# Mutating a minibinder against a YwpF-like protein

The target was a YwpF-like family protein from Bacillaceae.

Target sequence: MKTFKLVALQFADKHDKPQPVTLLDGLIINKEDGENHWVLEALLDKEYEVMFQRLMMNKETFKVYATISKKSNDPATLSAVVTHITTIGNRISVLMDGLLTERRTNMSEIVLADLIEKGLSGPQLLTQFRLHLQDKKTTRPSAQ

Starting binder sequence: SKRKKRRRRERIIRKLEKELRRVFRRLAKIYGVPVTISVSVRFKGDKPTINFEPDSDGVDTDVLERFEILAGALLAVL

This is the structural model for those sequences.
């Protein structure tokens, strides 16, 4: 097994669009079992408790985008299920089992698909996609 | 053989103790607590168990509760 910092976590909505989670801290564990099984721990504000309790009670599988080790890294995509929720003061610690489905997620492709689904085409599509690429360059360090 | 089983267990113990100390150092940094932890892992039968003690009194119980959660998650991976 190998442990890493979970730096950021996002839900994929029904259109795969990333919806951010305010992550106070987190840890992600690679089981190294050859089957892409991971464990995620997220420390969250207690306001998230109802949402994660519902996911756990329903045994609902959901897609997440997880940024590992450094904020500049492309997120991984995992299929996750909540296994345990613990209240710690005014915060919660959420344990999740994850199946890694994509090591490096192409967020630009997801945004492009979302723009097309919203009915953009031609010059309008290009304009909005270029704005996404410009925001990505200004907010993401040039990490290689 | 008994020798291979013992050496495998020793590798598991060293790996897990290293990861647990690393996790606690991260928590101590986040919570601003300049405390180290004494950690030992041993097998009771085929099941690994964790004993830990912070090296100072007055460590916030929130830190220790979260450490227990993470330690349990690391054990479950074995």

None of these binders was made or tested; all structures and binding effects are predictions.

## 1. Positions 27 and 77

The starting binder, the first reference, received L to F at position 27 and V to T at position 77. Its L27 had grazed target D25, and V77 had packed against target M1 and K31.

In the prediction, this mutant looked like a far worse binder and was dropped. F27 grazed target E41, T77 kept only K31, and binder E19 lost a hydrogen bond to the target T3 backbone. These changes did not clearly explain so large a loss.

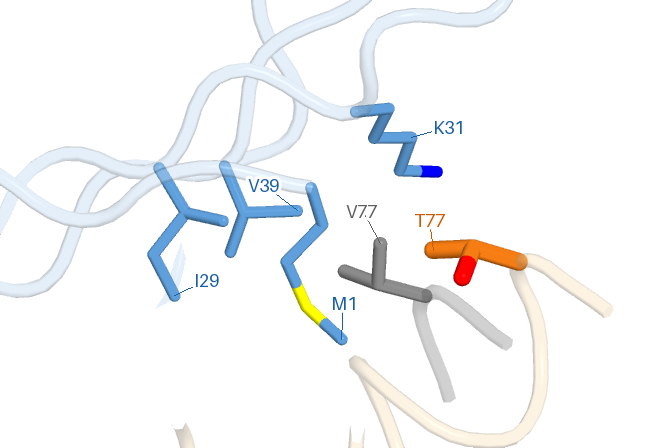
V to T at position 77 near target M1 and K31, with the old side chain gray, the new one orange and target residues blue. Throughout, dashed lines are the polar contacts of just the one model drawn; the text counts only contacts that most of the models share.

## 2. Positions 62, 66 and 74

The mutations were D to M at position 62, R to N at position 66 and L to K at position 74. D62 had touched target I88, and L74 target M1 and I29. R66 had packed against target D25, L43 and I88, forming salt bridges with D25 and E41.

With these changes, the reference was predicted to remain much the better binder. No reliable pose emerged. Removing salt bridges and putting charge on a hydrophobic patch could both have contributed.

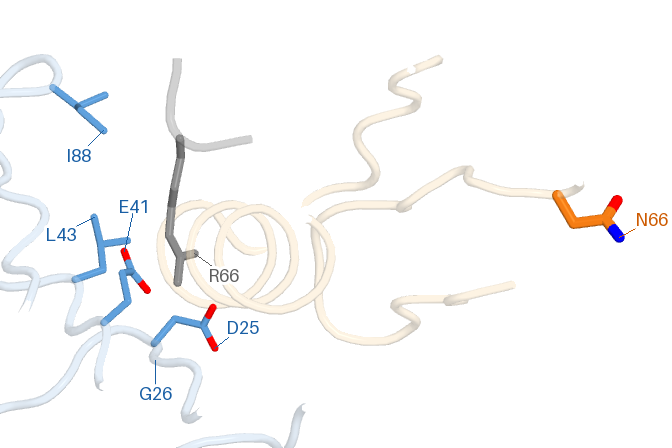
R to N at position 66, overlaid on the reference pose near target D25 and E41.

## 3. Positions 30, 31 and 69

This mutant carried I to W at position 30, Y to H at position 31 and I to K at position 69. On the target, I30 had contacted D25, Y31 had brushed L43, and I69 had rested on T86, I88 and L95.

The modelled grip loosened greatly, so the reference stayed. W30 reached target L24 and L43, H31 met I88, and K69 lay against H84. Lysine may have suited that largely nonpolar patch poorly, though its effect was not isolated.

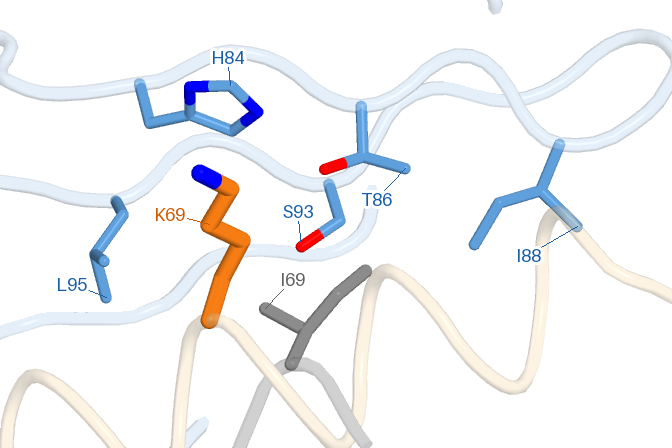
I to K at position 69, with target H84, T86, I88 and L95.

## 4. Positions 62, 66 and 70

Next came D to E at position 62, R to E at position 66 and L to Y at position 70. D62 had touched target I88, R66 had paired with target D25 and E41, and L70 had packed against target L27 and E41.

One would expect this mutant to bind far more weakly, and it was discarded. Its placement was uncertain. Glutamate at 66 would face two acids, making repulsion a plausible contributor.

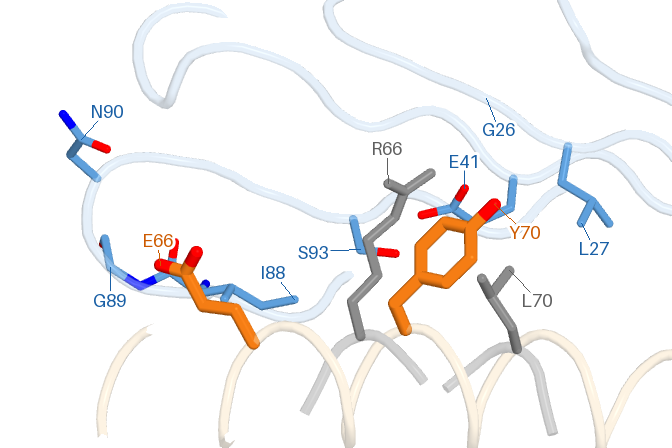
L to Y at position 70 and R to E at position 66, overlaid on the reference pose near target L27, E41 and I88.

## 5. Positions 27 and 73

L to Y at position 27 accompanied A to W at position 73. Binder L27 had grazed target D25, while A73 had lightly touched target I29, V39 and L95.

Predicted binding fell sharply, and neither mutation was kept. The model found no dependable pose. Tryptophan may have been too large for the space over the target's strands.

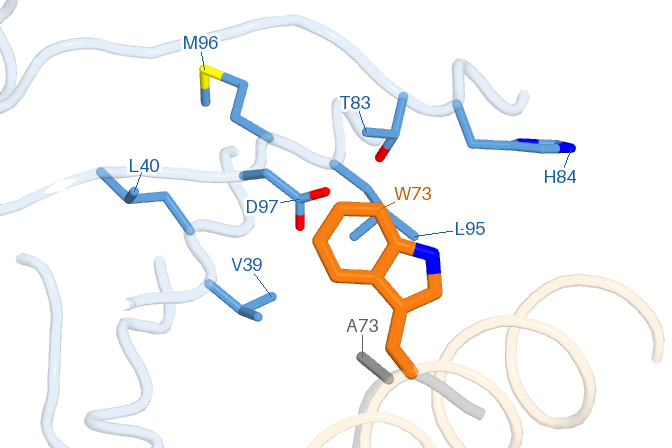
A to W at position 73, with target V39 and L95.

## 6. Positions 27 and 70

The mutations were L to I at position 27 and L to I at position 70. The first leucine had skimmed target D25; the second had packed against target L27 and E41.

This mutant looked like a better binder in the model and became the reference. Both isoleucines kept the same partners, so the contacts left the gain unexplained. A β-branched shape may have fitted more snugly at either site.

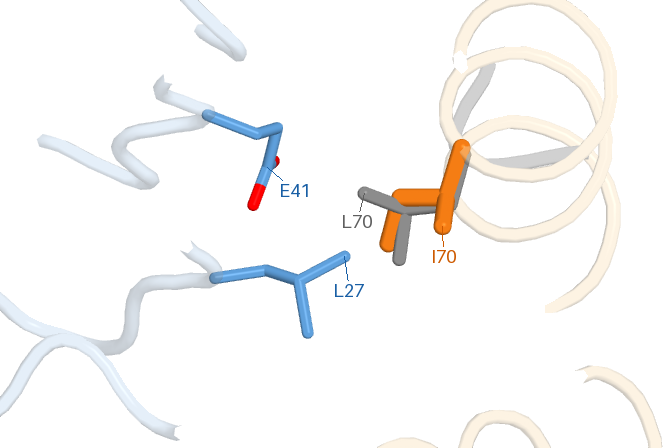
L to I at position 70, with target L27 and E41.

## 7. Positions 65 and 69

E to A at position 65 was paired with I to K at position 69. E65 had leaned on target I88, and I69 on target T86, I88 and L95.

The reference was predicted to outperform this pair by a wide margin and was retained. A65 made no lasting contact, and K69 only grazed target H84, T86 and L95. Shortening one side chain and charging the other probably left this patch poorly covered.

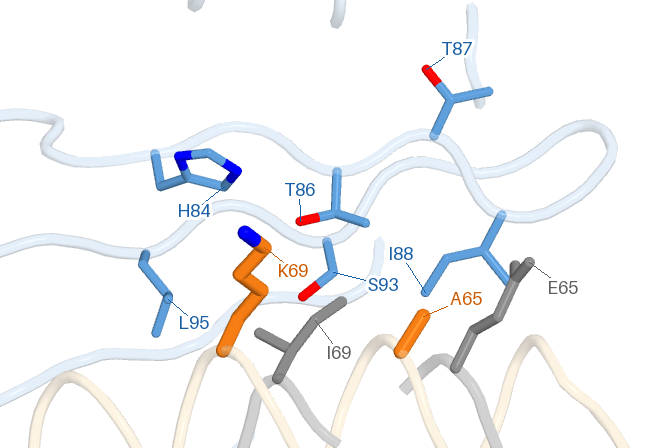
I to K at position 69 and E to A at position 65, with target T86, I88 and L95.

## 8. Positions 31 and 69

This mutant combined Y to R at position 31 with I to P at position 69. Y31 had brushed target L43 and R91, and I69 had covered target T86, I88 and L95.

The predicted grip neither tightened nor loosened appreciably, so the reference stood. R31 had no steady partner, P69 touched target H84, and binder E19 regained its bond to the T3 backbone. Proline usually strains a helix, so this tolerance was surprising. It suggested that lysine's charge mattered more than losing isoleucine's packing.

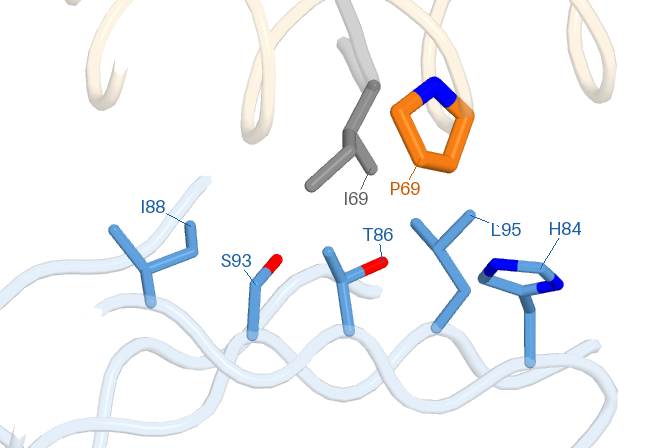
I to P at position 69, with target H84, T86, I88 and L95.

## 9. Positions 19 and 26

The mutations were E to K at position 19 and R to Y at position 26. E19 had hydrogen-bonded to target T3. R26 had formed a salt bridge with target D25 and a hydrogen bond to the G26 backbone, while lying near the like-charged K5.

One would expect much weaker binding from this mutant, which was set aside. No trustworthy pose was found. Lysine cannot accept hydrogen bonds as glutamate does, and tyrosine may have fitted poorly among arginine's polar partners.

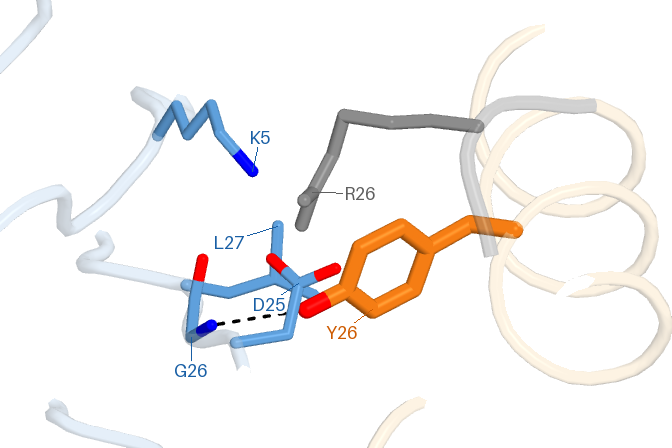
R to Y at position 26, with target K5, D25 and G26.

## 10. Positions 26 and 27

R to Q at position 26 came with I to F at position 27. R26 had bonded to target D25 and G26 beside the positive K5, and I27 had grazed D25.

Predicted binding went up, making this the new reference. Q26 hydrogen-bonded to D25 and the G26 backbone and packed against K5, while F27 had no steady target contact. Glutamine plausibly kept the polar links without the repulsion, although phenylalanine could have helped indirectly.

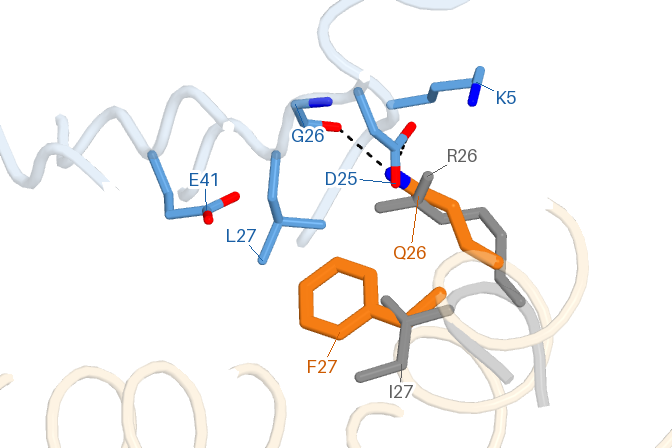
R to Q at position 26 and I to F at position 27, with target K5, D25 and G26.

## 11. Positions 15, 22 and 65

This mutant carried K to R at position 15, R to Q at position 22 and E to L at position 65. K15 had packed on target M1 and bonded to its backbone, R22 had brushed target T3 and F4, and E65 had touched target I88.

It looked like neither a better nor a worse binder in the prediction and was not adopted. R15 added a salt bridge to target E32, Q22 still brushed T3, and L65 covered T86 as well as I88. Exposed salt bridges often repay little of the cost of shedding water, which may have applied here.

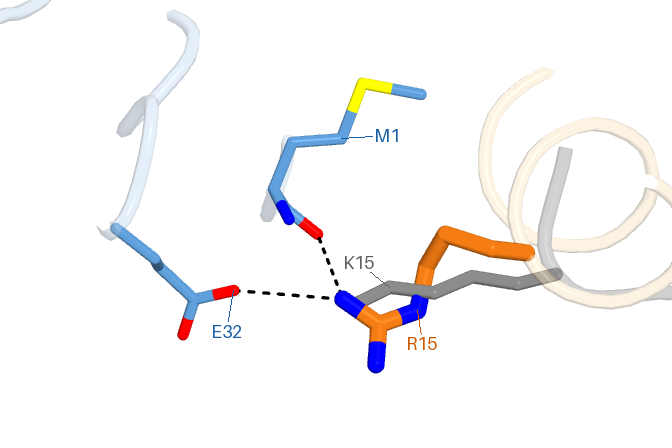
K to R at position 15, with target M1 and E32.

## 12. Positions 20 and 69

L to I at position 20 joined I to K at position 69. L20 had lacked a steady target partner, whereas I69 had packed against target T86 and L95.

The reference was predicted to remain the better binder by far. The pose shifted, K69 turned to target H84, and binder K15 lost M1. I20 still made no lasting contact. Lysine, common to three weakened mutants, was the likelier cause.

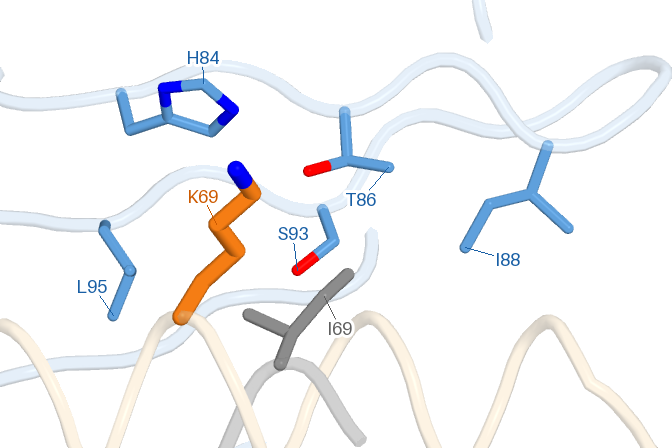
I to K at position 69, with target H84, T86 and L95.

## 13. Positions 6, 63 and 77

The mutations were R to A at position 6, V to L at position 63 and V to T at position 77. Only V77 had touched the target consistently, at M1, I29 and K31.

The computed grip tightened, and this mutant became the reference. A6 and L63 stayed off the interface, T77 kept only K31, and binder L74 gained target T3. The contacts did not explain the improvement. F27 and T77, both in the first mutant, were now tolerated together, so their setting apparently mattered.

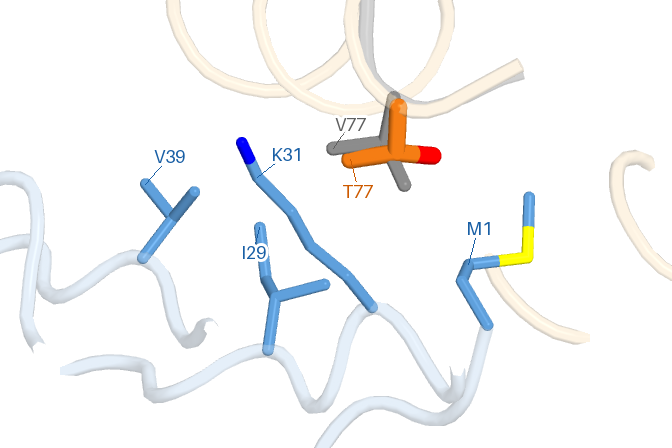
V to T at position 77, with target M1, I29 and K31.

## 14. Positions 26 and 65

Q to M at position 26 was combined with E to N at position 65. Q26 had touched target K5 and hydrogen-bonded to D25 and the G26 backbone; E65 had rested on target I88.

One would expect this mutant to bind much more weakly, and it was dropped. M26 packed against target K5 and L27 without either hydrogen bond, and N65 lost I88. Nonpolar contact probably could not replace glutamine's bonds, though the shorter residue at 65 may also have hurt.

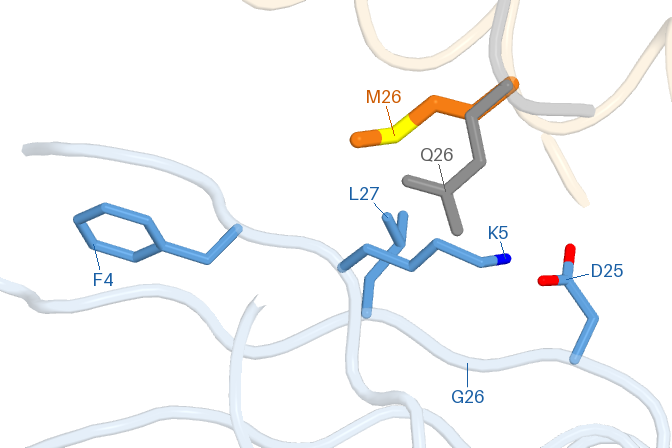
Q to M at position 26, with target K5, D25, G26 and L27.

## 15. Positions 66 and 74

The mutations were R to Q at position 66 and L to Y at position 74. R66 had bridged target D25 and E41, and L74 had nestled against target M1, T3 and I29.

Computed binding dropped steeply, leaving the reference in place. No convincing pose emerged. Neutral glutamine could not form salt bridges, and tyrosine may have crowded leucine's site.

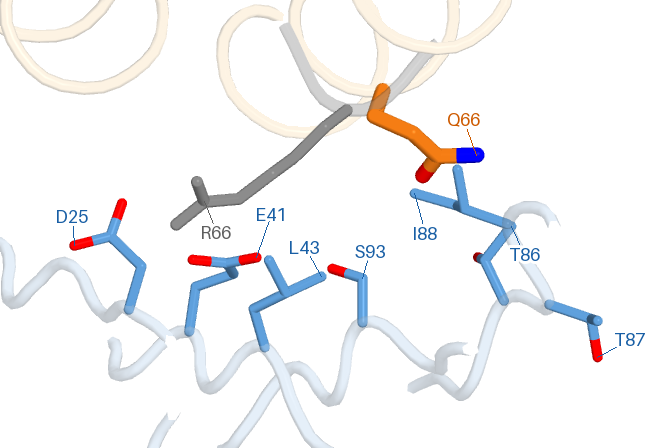
R to Q at position 66, overlaid on the reference pose near target D25 and E41.

## 16. Positions 70 and 77

I to W at position 70 came with T to V at position 77. I70 had packed against target L27 and E41, and T77 against target K31.

The modelled mutant looked like a much poorer binder and was not kept. W70 added a hydrogen bond to E41 and V77 regained target M1, but binder Q26 lost its bond to D25, and E19 its packing on K2 and T3. The bulky indole may have displaced the neighboring helix.

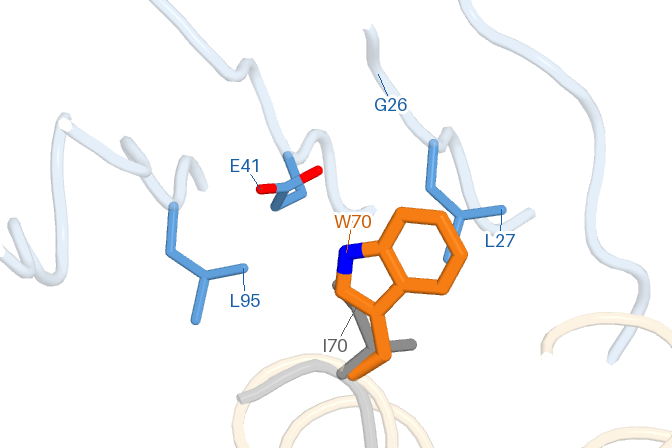
I to W at position 70, with target L27 and E41.

## 17. Positions 19 and 65

This mutant had E to I at position 19 and E to M at position 65. E19 had packed against target K2 and T3, bonding to both the side chain and backbone of T3. E65 had touched target I88.

The reference was predicted to stay far ahead and was retained. The pose shifted, with I19 on target M1 and M65 still on I88. Isoleucine cannot make glutamate's hydrogen bonds, which probably helped position the first helix.

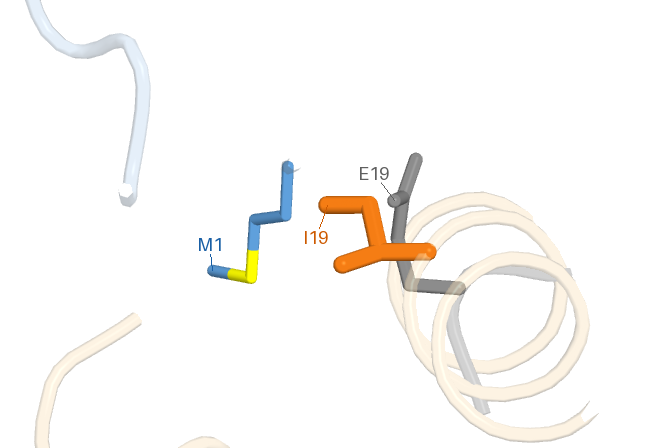
E to I at position 19 near target M1, with the old binder overlaid on the new pose.

## 18. Positions 15, 31 and 66

The mutations were K to D at position 15, Y to E at position 31 and R to S at position 66. On the target, K15 had touched M1, Y31 had brushed L43 and R91, and R66 had paired with D25 and E41.

The predicted grip loosened greatly, and the reference stood. The mutant could not be placed reliably. Serine lacked arginine's reach and charge, and the added acids may have compounded the loss.

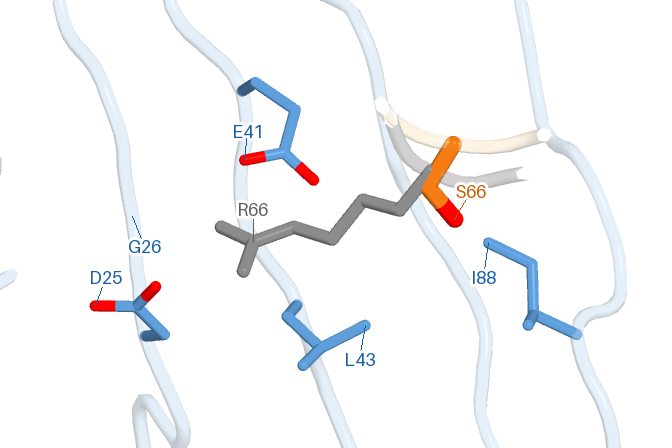
R to S at position 66, overlaid on the reference pose near target D25 and E41.

## 19. Positions 22 and 66

R to N at position 22 accompanied R to K at position 66. R22 had only skimmed target T3, while R66 had bridged target D25 and E41 and packed against L43 and I88.

One would expect far weaker binding, and this mutant was discarded. It had no reliable pose despite retaining the charge at 66. Arginine's broad guanidinium group may have been needed to span both acids, although asparagine could also have destabilized the first helix.

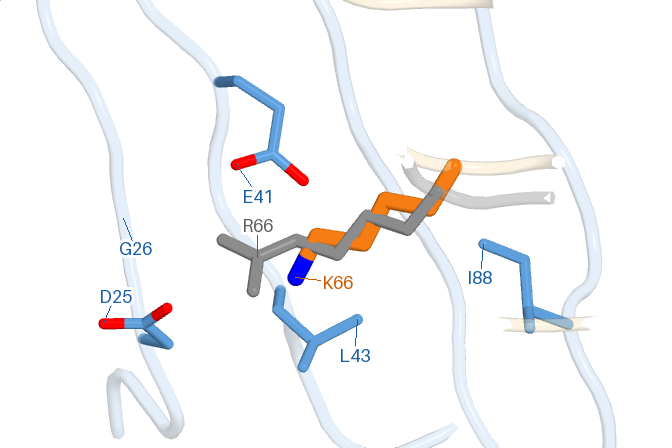
R to K at position 66, overlaid on the reference pose near target D25 and E41.

## What the predictions favored

The best design was mutant 13, predicted to bind far better than the start. It had accumulated A6, Q26, F27, L63, I70 and T77.

Final binder sequence: SKRKKARRRERIIRKLEKELRRVFRQFAKIYGVPVTISVSVRFKGDKPTINFEPDSDGVDTDLLERFEIIAGALLATL

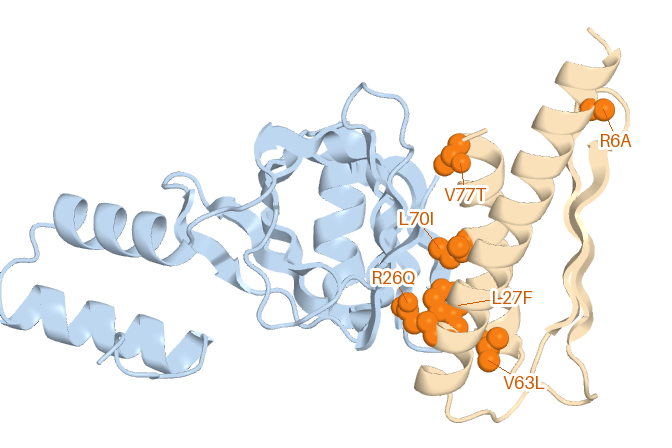
The final complex, with the target pale blue, the binder pale orange and side chains that differ from the start as orange spheres.

The predictions favored two helices lying across the target's strands, held by polar anchors and moderately sized hydrophobic residues. Every mutation was made alongside others, so the preferences at individual positions remained inferences.

On the first helix, they favored glutamate at 19 to hydrogen-bond with target T3, and neutral, polar glutamine at 26 to engage target D25 and G26 beside K5. Binder K15, L16, V23 and I30 supplied the surrounding packing.

On the second helix, the clearest preference was arginine at 66, bridging target D25 and E41; every mutant replacing it lost a reliable pose, even with lysine. Aliphatic side chains suited the nearby sites: binder I69 over target T86, I88 and L95, I70 over L27 and E41, and L74 over M1, T3 and I29. Long side chains at 65 kept contact with target I88, and threonine served at 77 beside target K31.

The predictions argued against lysine at 69 or 74, large aromatics at 70, 73 or 74, and side chains at 19 or 26 that gave up the hydrogen bonds.